# Reading the FliH surface through a minibinder's mutations

The surface this binder covers is a mostly hydrophobic stretch of helices, bordered by glutamates and lysines. It belongs to the flagellar assembly protein FliH from Desulfurella, and a 72-residue minibinder lays two helices across it. All structures and outcomes here come from computation, with nothing measured.

The target sequence: MKNPPIEEFLLEEFEISQQITQQTQPEKEQTKEPGKALPNIDEIYQKAFNEGYEKGKNESALDYEQKLSSLKNQYEAKLLNSNAELKQSIQSIDTKFSEMKEAIKNIENDIVNIAIEISQKIIEKEIQNPETLKNLIKKTLSFAKSDKVKLKLNAKQAKLIEGEFENIEIIGDPALEMGTIIIEEDSNIIDASINTKLEELKRSLINES

The starting binder: SNEEREEDLLILKILIKILEGLIKVLEEQIASGKIKDKEFKKRLKRILKISKILLIVVKNVYDLVKKAYDNN

Here is the predicted structure of the unmutated complex.
């Protein structure tokens, strides 16, 4: 059975981190004892929530910036080295080609790994959005030929889309990795997991060398 | 959040620019006719093919994040 192309799975918009943060925060609590209670319990809750949110946001931004700098420096250094060796081989006599082949092989692997790993990390964040996950599943279901299908997801992701699809048995399995999307028909299995497809592409690109 | 998406979009745009630059350099070198070793030329064409495939993947991820950013 054909797996859908990667382009058809690289959809979509997503709002997970903002929605999850607000939904996990308790609603305001009100006290009926004015003037005797601590002032503005709601303001205390909102201040604590905002401080926790901002701290988490700042720590993520710092980590993100550090990862960006590390990946940029690593990629640029490897490309510069590869370009310098390519220039030498244009001018070189046959005796230098074997040294250049090894350097070029390392760059091929590094470019593939960096591009796919960055893509996977970003996609893993976006599929936590219920709407993004729902849209990916809708697209995958359009490839199914039967109306009677089983949809297998990670248990947490199955809860995000609970009740969103009619006539479909949704099986949440905690042993499945986040981002796994498997549709089983009578005699057919469709694996539309984006990270699985990206990992398969990574292996294909590296193994062709 | 959209602030995280802005940083993701920056990373992806940098990666796109790097891949586009590599593709341009490889296409110019291969088209120049100055590379006479057949095995070395084959290796450069392989890197070019890989870079074009990766560019497509990274652009698709960029579009995914950009769409999410614009809809907020």
């Amino acid at each position: 059975m054909k797996n859908p192309p990667i382009e058809e799975f690289l959809l979509e918009e997503f709002e997970i981190s903002q929605q999850i943060t607000q939904q996990t925060q308790p609603e305001k609590e009100q006290t009926k004892e004015p003037g005797k209670a601590l002032p503005n319990i709601d303001e205390i809750y909102q201040k604590a929530f905002n401080e926790g949110y901002e701290k988490g946001k700042n720590e993520s931004a710092l980590d993100y910036e550090q990862k960006l700098s590390s990946l940029k420096n690593q990629y640029e250094a490897k490309l510069l080295n590869s370009n310098a060796e390519l220039k030498q081989s244009i001018q070189s006599i046959d005796t230098k080609f074997s040294e250049m082949k090894e350097a070029i092989k390392n760059i091929e692997n590094d470019i593939v790994n960096i591009a796919i790993e960055i893509s996977q990390k970003i996609i893993e964040k976006e599929i936590q959005n219920p709407e993004t996950l729902k849209n990916l599943i809708k697209k995958t279901l359009s490839f199914a030929k039967s109306d009677k299908v089983k949809l297998k997801l990670n248990a947490k992701q199955a809860k995000l889309i609970e009740g969103e699809f009619e006539n479909i048995e949704i099986i949440g399995d905690p042993a499945l990795e986040m981002g796994t999307i498997i549709i089983e028909e009578d005699s057919n299995i469709i694996d539309a997991s984006i990270n699985t497809k990206l990992e398969e592409l990574k292996r294909s690109l590296i193994n062709e060398s | 959040s959209n602030e995280e998406r802005e940083e993701d979009l920056l990373i992806l745009k940098i990666l796109i620019k790097i891949l586009e630059g590599l593709i341009k350099v490889l296409e110019e070198q291969i088209a120049s006719g100055k590379i006479k070793d057949k095995e070395f030329k084959k290796r450069l064409k392989r890197i070019l093919k890989i870079s074009k495939i990766l560019l497509i993947v990274v652009k698709n991820v960029y579009d995914l994040v950009k769409k999410a950013y614009d809809n907020n």

Each mutant is made from, and compared with, the working design, meaning the best binder so far. Mutations are always in the binder.

## 1. E4P, I11K, N60D and L64M

The binder's Ile11 rests on the target's Ile118, while Glu4, Asn60 and Leu64 have no steady partner. What happens when all four change?

The modelled interface deteriorates sharply, and no reliable pose emerges. Lysine against a hydrophobic residue and proline in a helix are both plausible causes. The starting design stays.

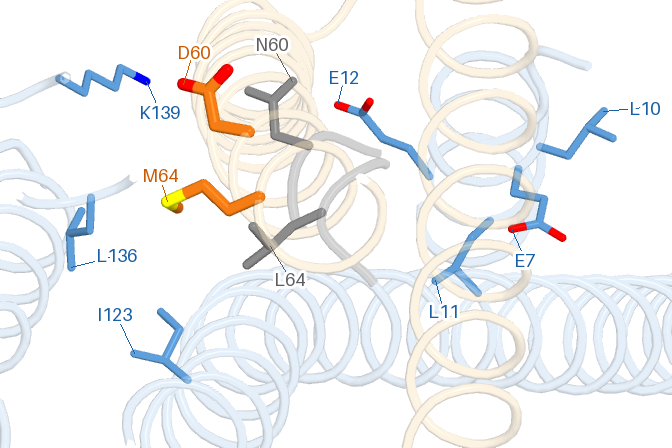
L64M and N60D near the target's Ile123, Leu136 and Lys139, with old side chains gray, new ones orange and target residues blue. In every panel, a dashed line is a polar contact in that particular model; only those that persist from model to model count as bonds in the text.

## 2. S1D and L64Y

Neither Ser1, at the binder's tip, nor Leu64, on its second helix, holds a lasting contact. How do an aspartate and a tyrosine fare there?

The calculation strongly disfavors the mutant and cannot place it confidently, so it is dropped. Tyrosine may be too bulky, though its effect cannot be separated from the aspartate's.

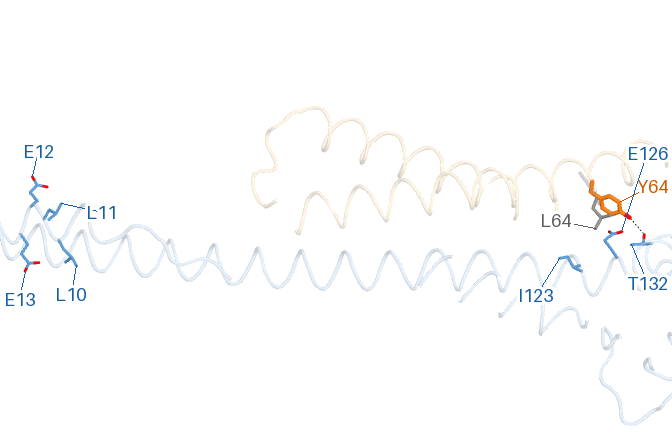
L64Y with the target's Ile123, Glu126 and Thr132.

## 3. I11L and L64M

What if the binder's Ile11, against the target's Ile118, becomes leucine while the unengaged Leu64 becomes methionine?

This mutant comes out ahead in the prediction and becomes the working design. Leu11 keeps the Ile118 contact, Met64 reaches the target's Ile123 and Thr132, and the binder's Val65 now meets the target's Glu126. Fuller packing at this end of the second helix may explain the gain.

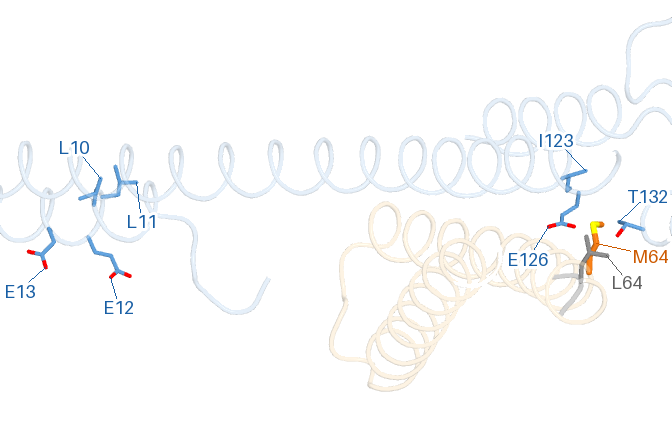
L64M beside the target's Ile123, Glu126 and Thr132.

## 4. L11V and V57M

The binder's Leu11 lies on the target's Ile118, and Val57 only grazes the target's Ser119, Leu198 and Leu201. Does shortening one and lengthening the other matter?

The prediction is essentially unchanged, and the working design stays. Val11 still touches Ile118, and Met57 packs against the target's Ala115, Ile116 and Leu201. However, the pose shifts and the binder's Leu54 loses Ile116, so the new packing may merely replace the old.

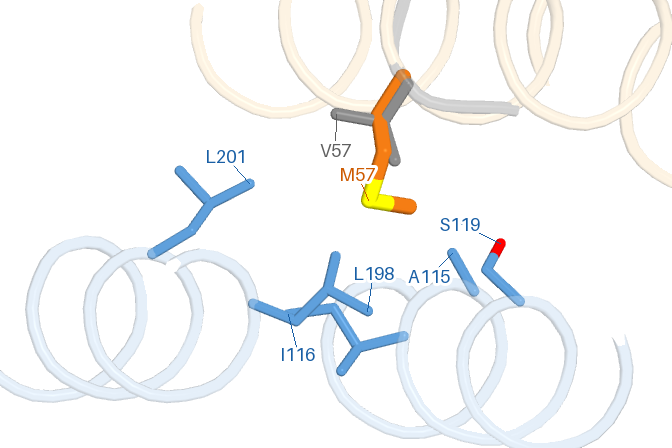
V57M among the target's Ala115, Ile116, Ser119, Leu198 and Leu201.

## 5. L12N and L15V

On the binder's first helix, Leu12 covers the target's Ile122, and Leu15 covers Ala115 and Ile118. Can asparagine and valine do these jobs?

The mutant falls far behind in the prediction, lacks a dependable pose and is set aside. One replacement is polar and the other shorter, so together they probably leave this hydrophobic patch poorly covered.

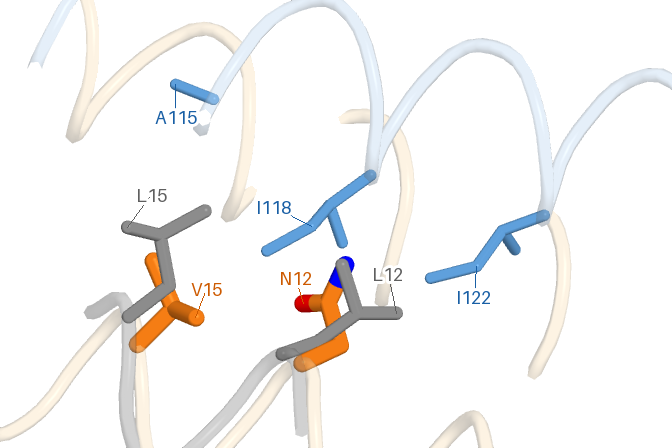
L12N and L15V facing the target's Ala115, Ile118 and Ile122.

## 6. R5K, D8E and V65L

The binder's Arg5 forms a salt bridge with the target's Glu126, which Val65 also touches. Binder Asp8 lies on the target's Ile122 and pairs with Lys125, close to the like charge of Glu126. What do three conservative swaps do?

They are heavily disfavored by the calculation, which finds no convincing pose, and none is kept. Every charge is preserved, so side-chain length or shape may matter here.

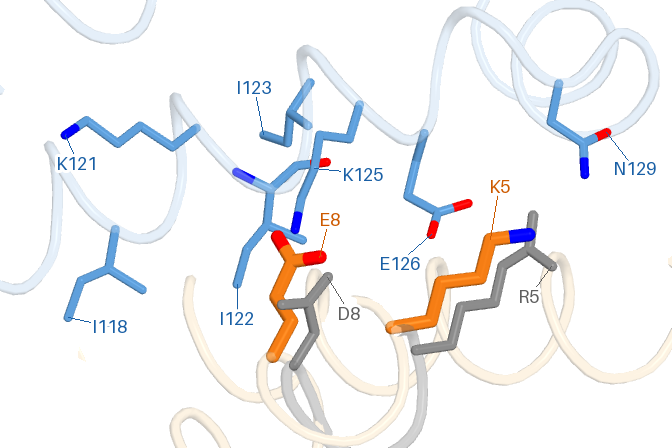
D8E and R5K, laid onto the earlier design's pose, near the target's Ile122, Lys125 and Glu126.

## 7. F40I, I47L and M64L

The binder's Phe40 touches the target's Phe97 and Ile104, Ile47 touches Glu108, and Met64 touches Ile123 and Thr132. How does a different set of hydrophobic shapes fit?

The modelled interface improves, and all three mutations enter the working design. Ile40 settles against the target's Met100, Lys101 and Ile104, Leu47 adds Ile107, and Leu64 lies on Thr132 and Leu136. The binder's Glu39 and Leu44 pick up the target's Lys101 and Ile104, respectively, although binder Arg43 loses its salt bridge to Glu108. Better overall packing seems likely, with no single mutation shown to be responsible.

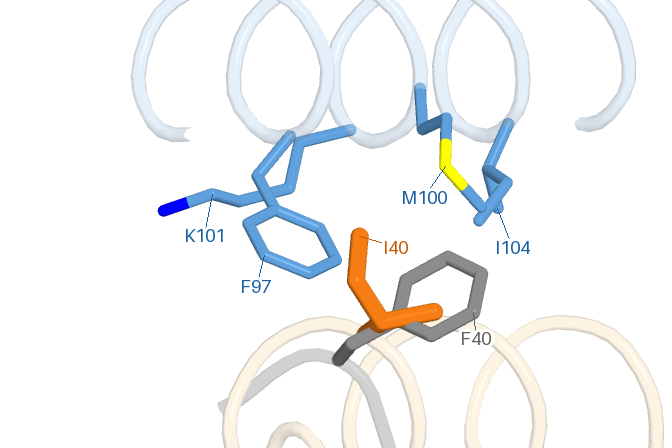
F40I with the target's Phe97, Met100, Lys101 and Ile104.

## 8. R5I, L11I, R43K and V61I

The binder's Arg5 now has no stable partner. Leu11 sits on the target's Ile118, Arg43 on Lys101 and Ile104, and Val61 on Ile123. What comes of three isoleucines and a lysine?

The calculation favors this mutant, making it the working design. Ile5 just brushes the target's Glu126 and Asn129, Ile11 moves to Ile122, Lys43 keeps the arginine's partners, and Ile61 meets Ser119 and Leu198.

Elsewhere, the binder's Glu39 forms a salt bridge with the target's Lys101, and binder Asn60 hydrogen-bonds to Lys139. Binder Ile40 trades the target's Ile104 for Phe97, and Leu64 loses Thr132. The benefit may come from this broad resettling.

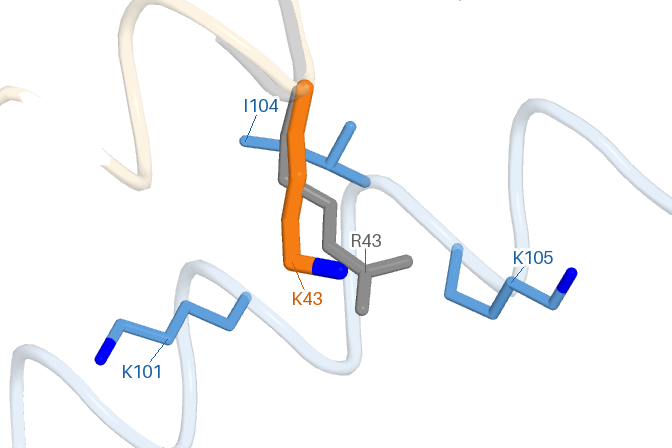
R43K beside the target's Lys101, Ile104 and Lys105.

## 9. I5K and D8E

The binder's Ile5 skims the target's Glu126 and Asn129, while Asp8 touches Ile122 and Glu126 and pairs with Lys125. What follows from a lysine and a longer acid?

The mutant comes out behind in the prediction and is not kept. Yet Lys5 forms a salt bridge with Glu126, Glu8 retains the aspartate's contacts, and the binder's Glu4 pairs with Lys125. Binder Ile11 slips from Ile122 to Ile118. The contacts do not clearly explain the decline, but exposed salt bridges often contribute little.

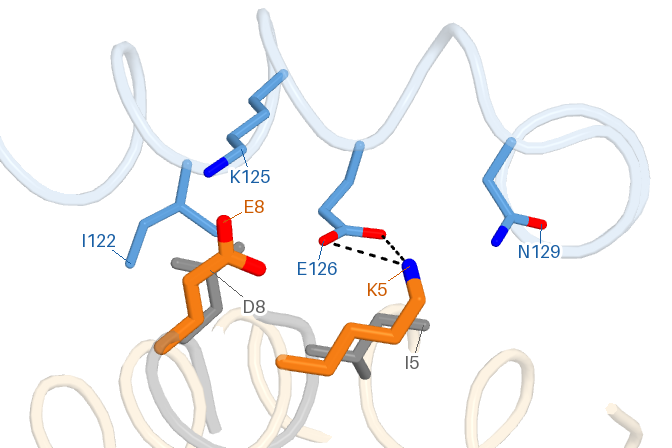
I5K and D8E near the target's Ile122, Lys125, Glu126 and Asn129.

## 10. D37Y and L54I

Asp37, in the binder's loop, hardly reaches the target's Phe97 and Lys101. Binder Leu54 nestles among the target's Ile111, Val112, Ala115, Ile116 and Leu205. How do a ring and an isomer compare?

The modelled interface deteriorates, so the working design stands. Tyr37 packs on Phe97, and the binder's Leu22 and Ile40 gain the target's Ile111 and Ile104, but Ile54 loses Ala115 and Ile116. Isoleucine branches nearer the backbone and may fill this pocket less well.

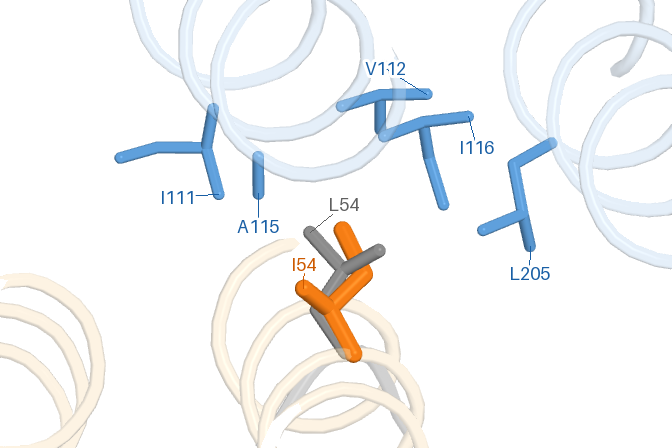
L54I among the target's Ile111, Val112, Ala115, Ile116 and Leu205.

## 11. R46K and A68D

The binder's Arg46 makes salt bridges with the target's Glu108 and Glu208, and hydrogen bonds to the backbone of Leu205 and Glu208. Binder Ala68 rests on the target's Glu131 and Thr132. Are lysine and aspartate suitable here?

The calculation disfavors the pair, and neither carries forward. Lys46 keeps the Glu108 bridge and bonds to the backbone of the target's Ile206 and Glu208, but loses the Glu208 bridge and approaches the target's positive Lys105. Asp68 hydrogen-bonds to Thr132 but sits near the target's negative Glu126. Repulsion at either site could contribute, as could losing arginine's broad, forked tip.

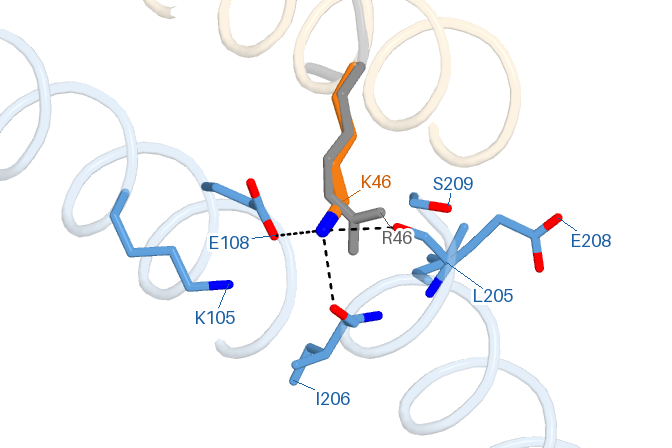
R46K with the target's Lys105, Glu108, Leu205, Ile206 and Glu208.

## 12. L44E, L47I, I53V and K67A

The binder's Leu44, Leu47 and Ile53 contact the target's Ile104, Glu108 and Leu201, respectively, and Lys67 grazes Asn135. What is the effect of changing all four?

The prediction puts the mutant far behind, and it is discarded. Glu44 has no steady contact, whereas Ile47 touches the target's Ile107 and Glu108, Val53 keeps Leu201, and Ala67 still grazes Asn135. The binder's Asn60 also loses its hydrogen bond. A charge replacing leucine beside hydrophobic Ile104 is the likeliest cause, though it is not tested alone.

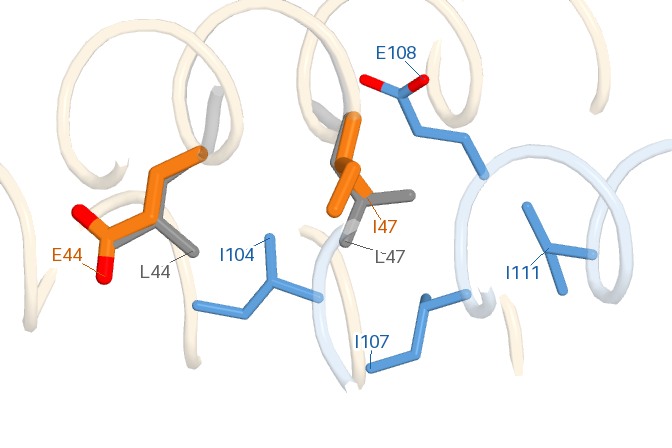
L44E and L47I facing the target's Ile104, Ile107, Glu108 and Ile111.

## 13. I5H and E39R

The binder's Ile5 lightly touches the target's Glu126 and Asn129, and Glu39 pairs with the target's Lys101. What do a histidine and a charge reversal bring?

The modelled interface holds about level, and the working design is retained. His5 hydrogen-bonds to Glu126, while Arg39 exchanges the salt bridge for a like-charge encounter with Lys101. These effects may cancel, or both may be small.

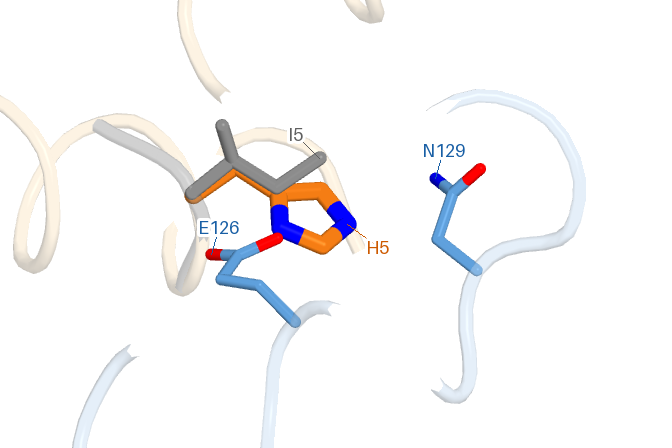
I5H beside the target's Glu126 and Asn129.

## 14. D8K and A68N

The binder's Asp8 lies on the target's Ile122, between attractive Lys125 and repulsive Glu126, and Ala68 touches Glu131 and Thr132. How does the target receive lysine and asparagine?

The mutant is strongly disfavored, with no trustworthy pose calculated, and is dropped. Lysine might suit Glu126 but would face Lys125, and asparagine may crowd the alanine's site.

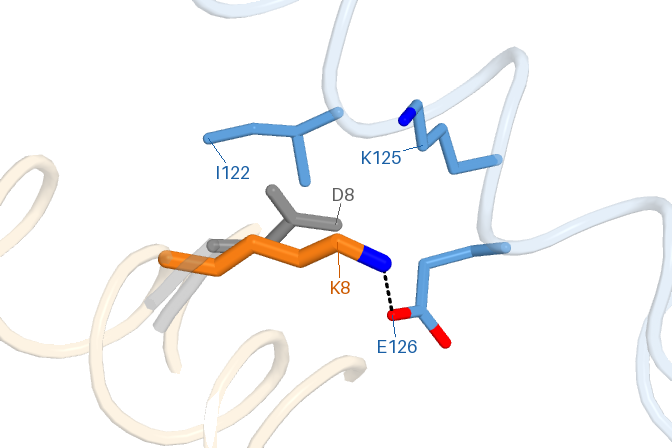
D8K near the target's Ile122, Lys125 and Glu126.

## 15. D8L, D37F, E39T and L47Q

The binder's Asp8 and Glu39 pair with the target's Lys125 and Lys101, Asp37 skims Phe97 and Lys101, and Leu47 lies against Glu108. What if the three acids go and the leucine turns polar?

The modelled interface deteriorates severely, leaving no credible pose, and the working design stays. Removing both salt bridges and placing glutamine in the hydrophobic face could each play a part.

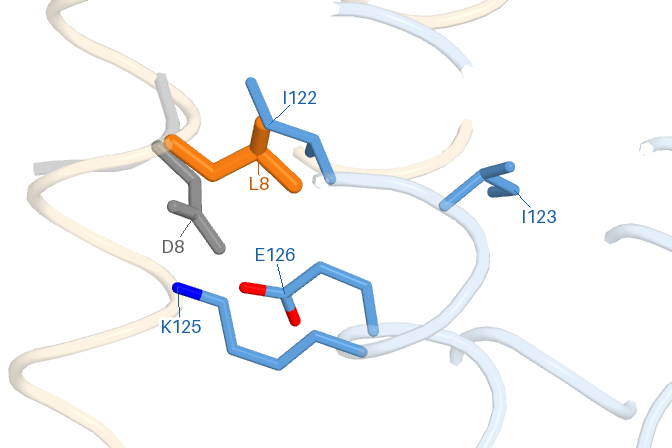
D8L, laid onto the earlier design's pose, near the target's Ile122, Ile123, Lys125 and Glu126.

## What FliH asks of a binder

The best design is the mutant from trial 8, which is predicted to be far better than the start and has a confidently modelled interface. It carries R5I, F40I, R43K, I47L and V61I, with positions 11 and 64 back at their original residues.

Its sequence: SNEEIEEDLLILKILIKILEGLIKVLEEQIASGKIKDKEIKKKLKRLLKISKILLIVVKNIYDLVKKAYDNN

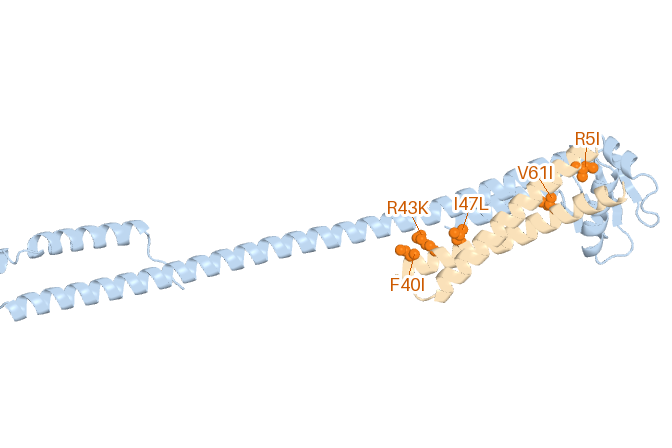
The final complex, with the target pale blue, the binder pale orange and side chains that differ from the start as orange spheres.

Since mutations always come in groups, preferences at single positions are inferences. The predictions favor an aliphatic face: the binder's Leu12 and Leu15 over the target's Ala115, Ile118 and Ile122, and Leu54 in the pocket between Ile111 and Leu205. Binder Ile40, Leu44 and Leu47 cover the target from Phe97 to Glu108, while Ile61 and Leu64 pack at the other end. Binder position 11 accepts isoleucine, leucine or valine.

At the edges, the predictions favor the binder's Arg46 between the target's Glu108 and Glu208, Asp8 beside the target's Lys125, and a small Ala68. Binder positions 5 and 39 appear more forgiving. The calculations argue against polar or charged residues in the hydrophobic face, tyrosine at binder position 64, and assuming that a similar side chain can stand in for Asp8, Arg46 or Leu54.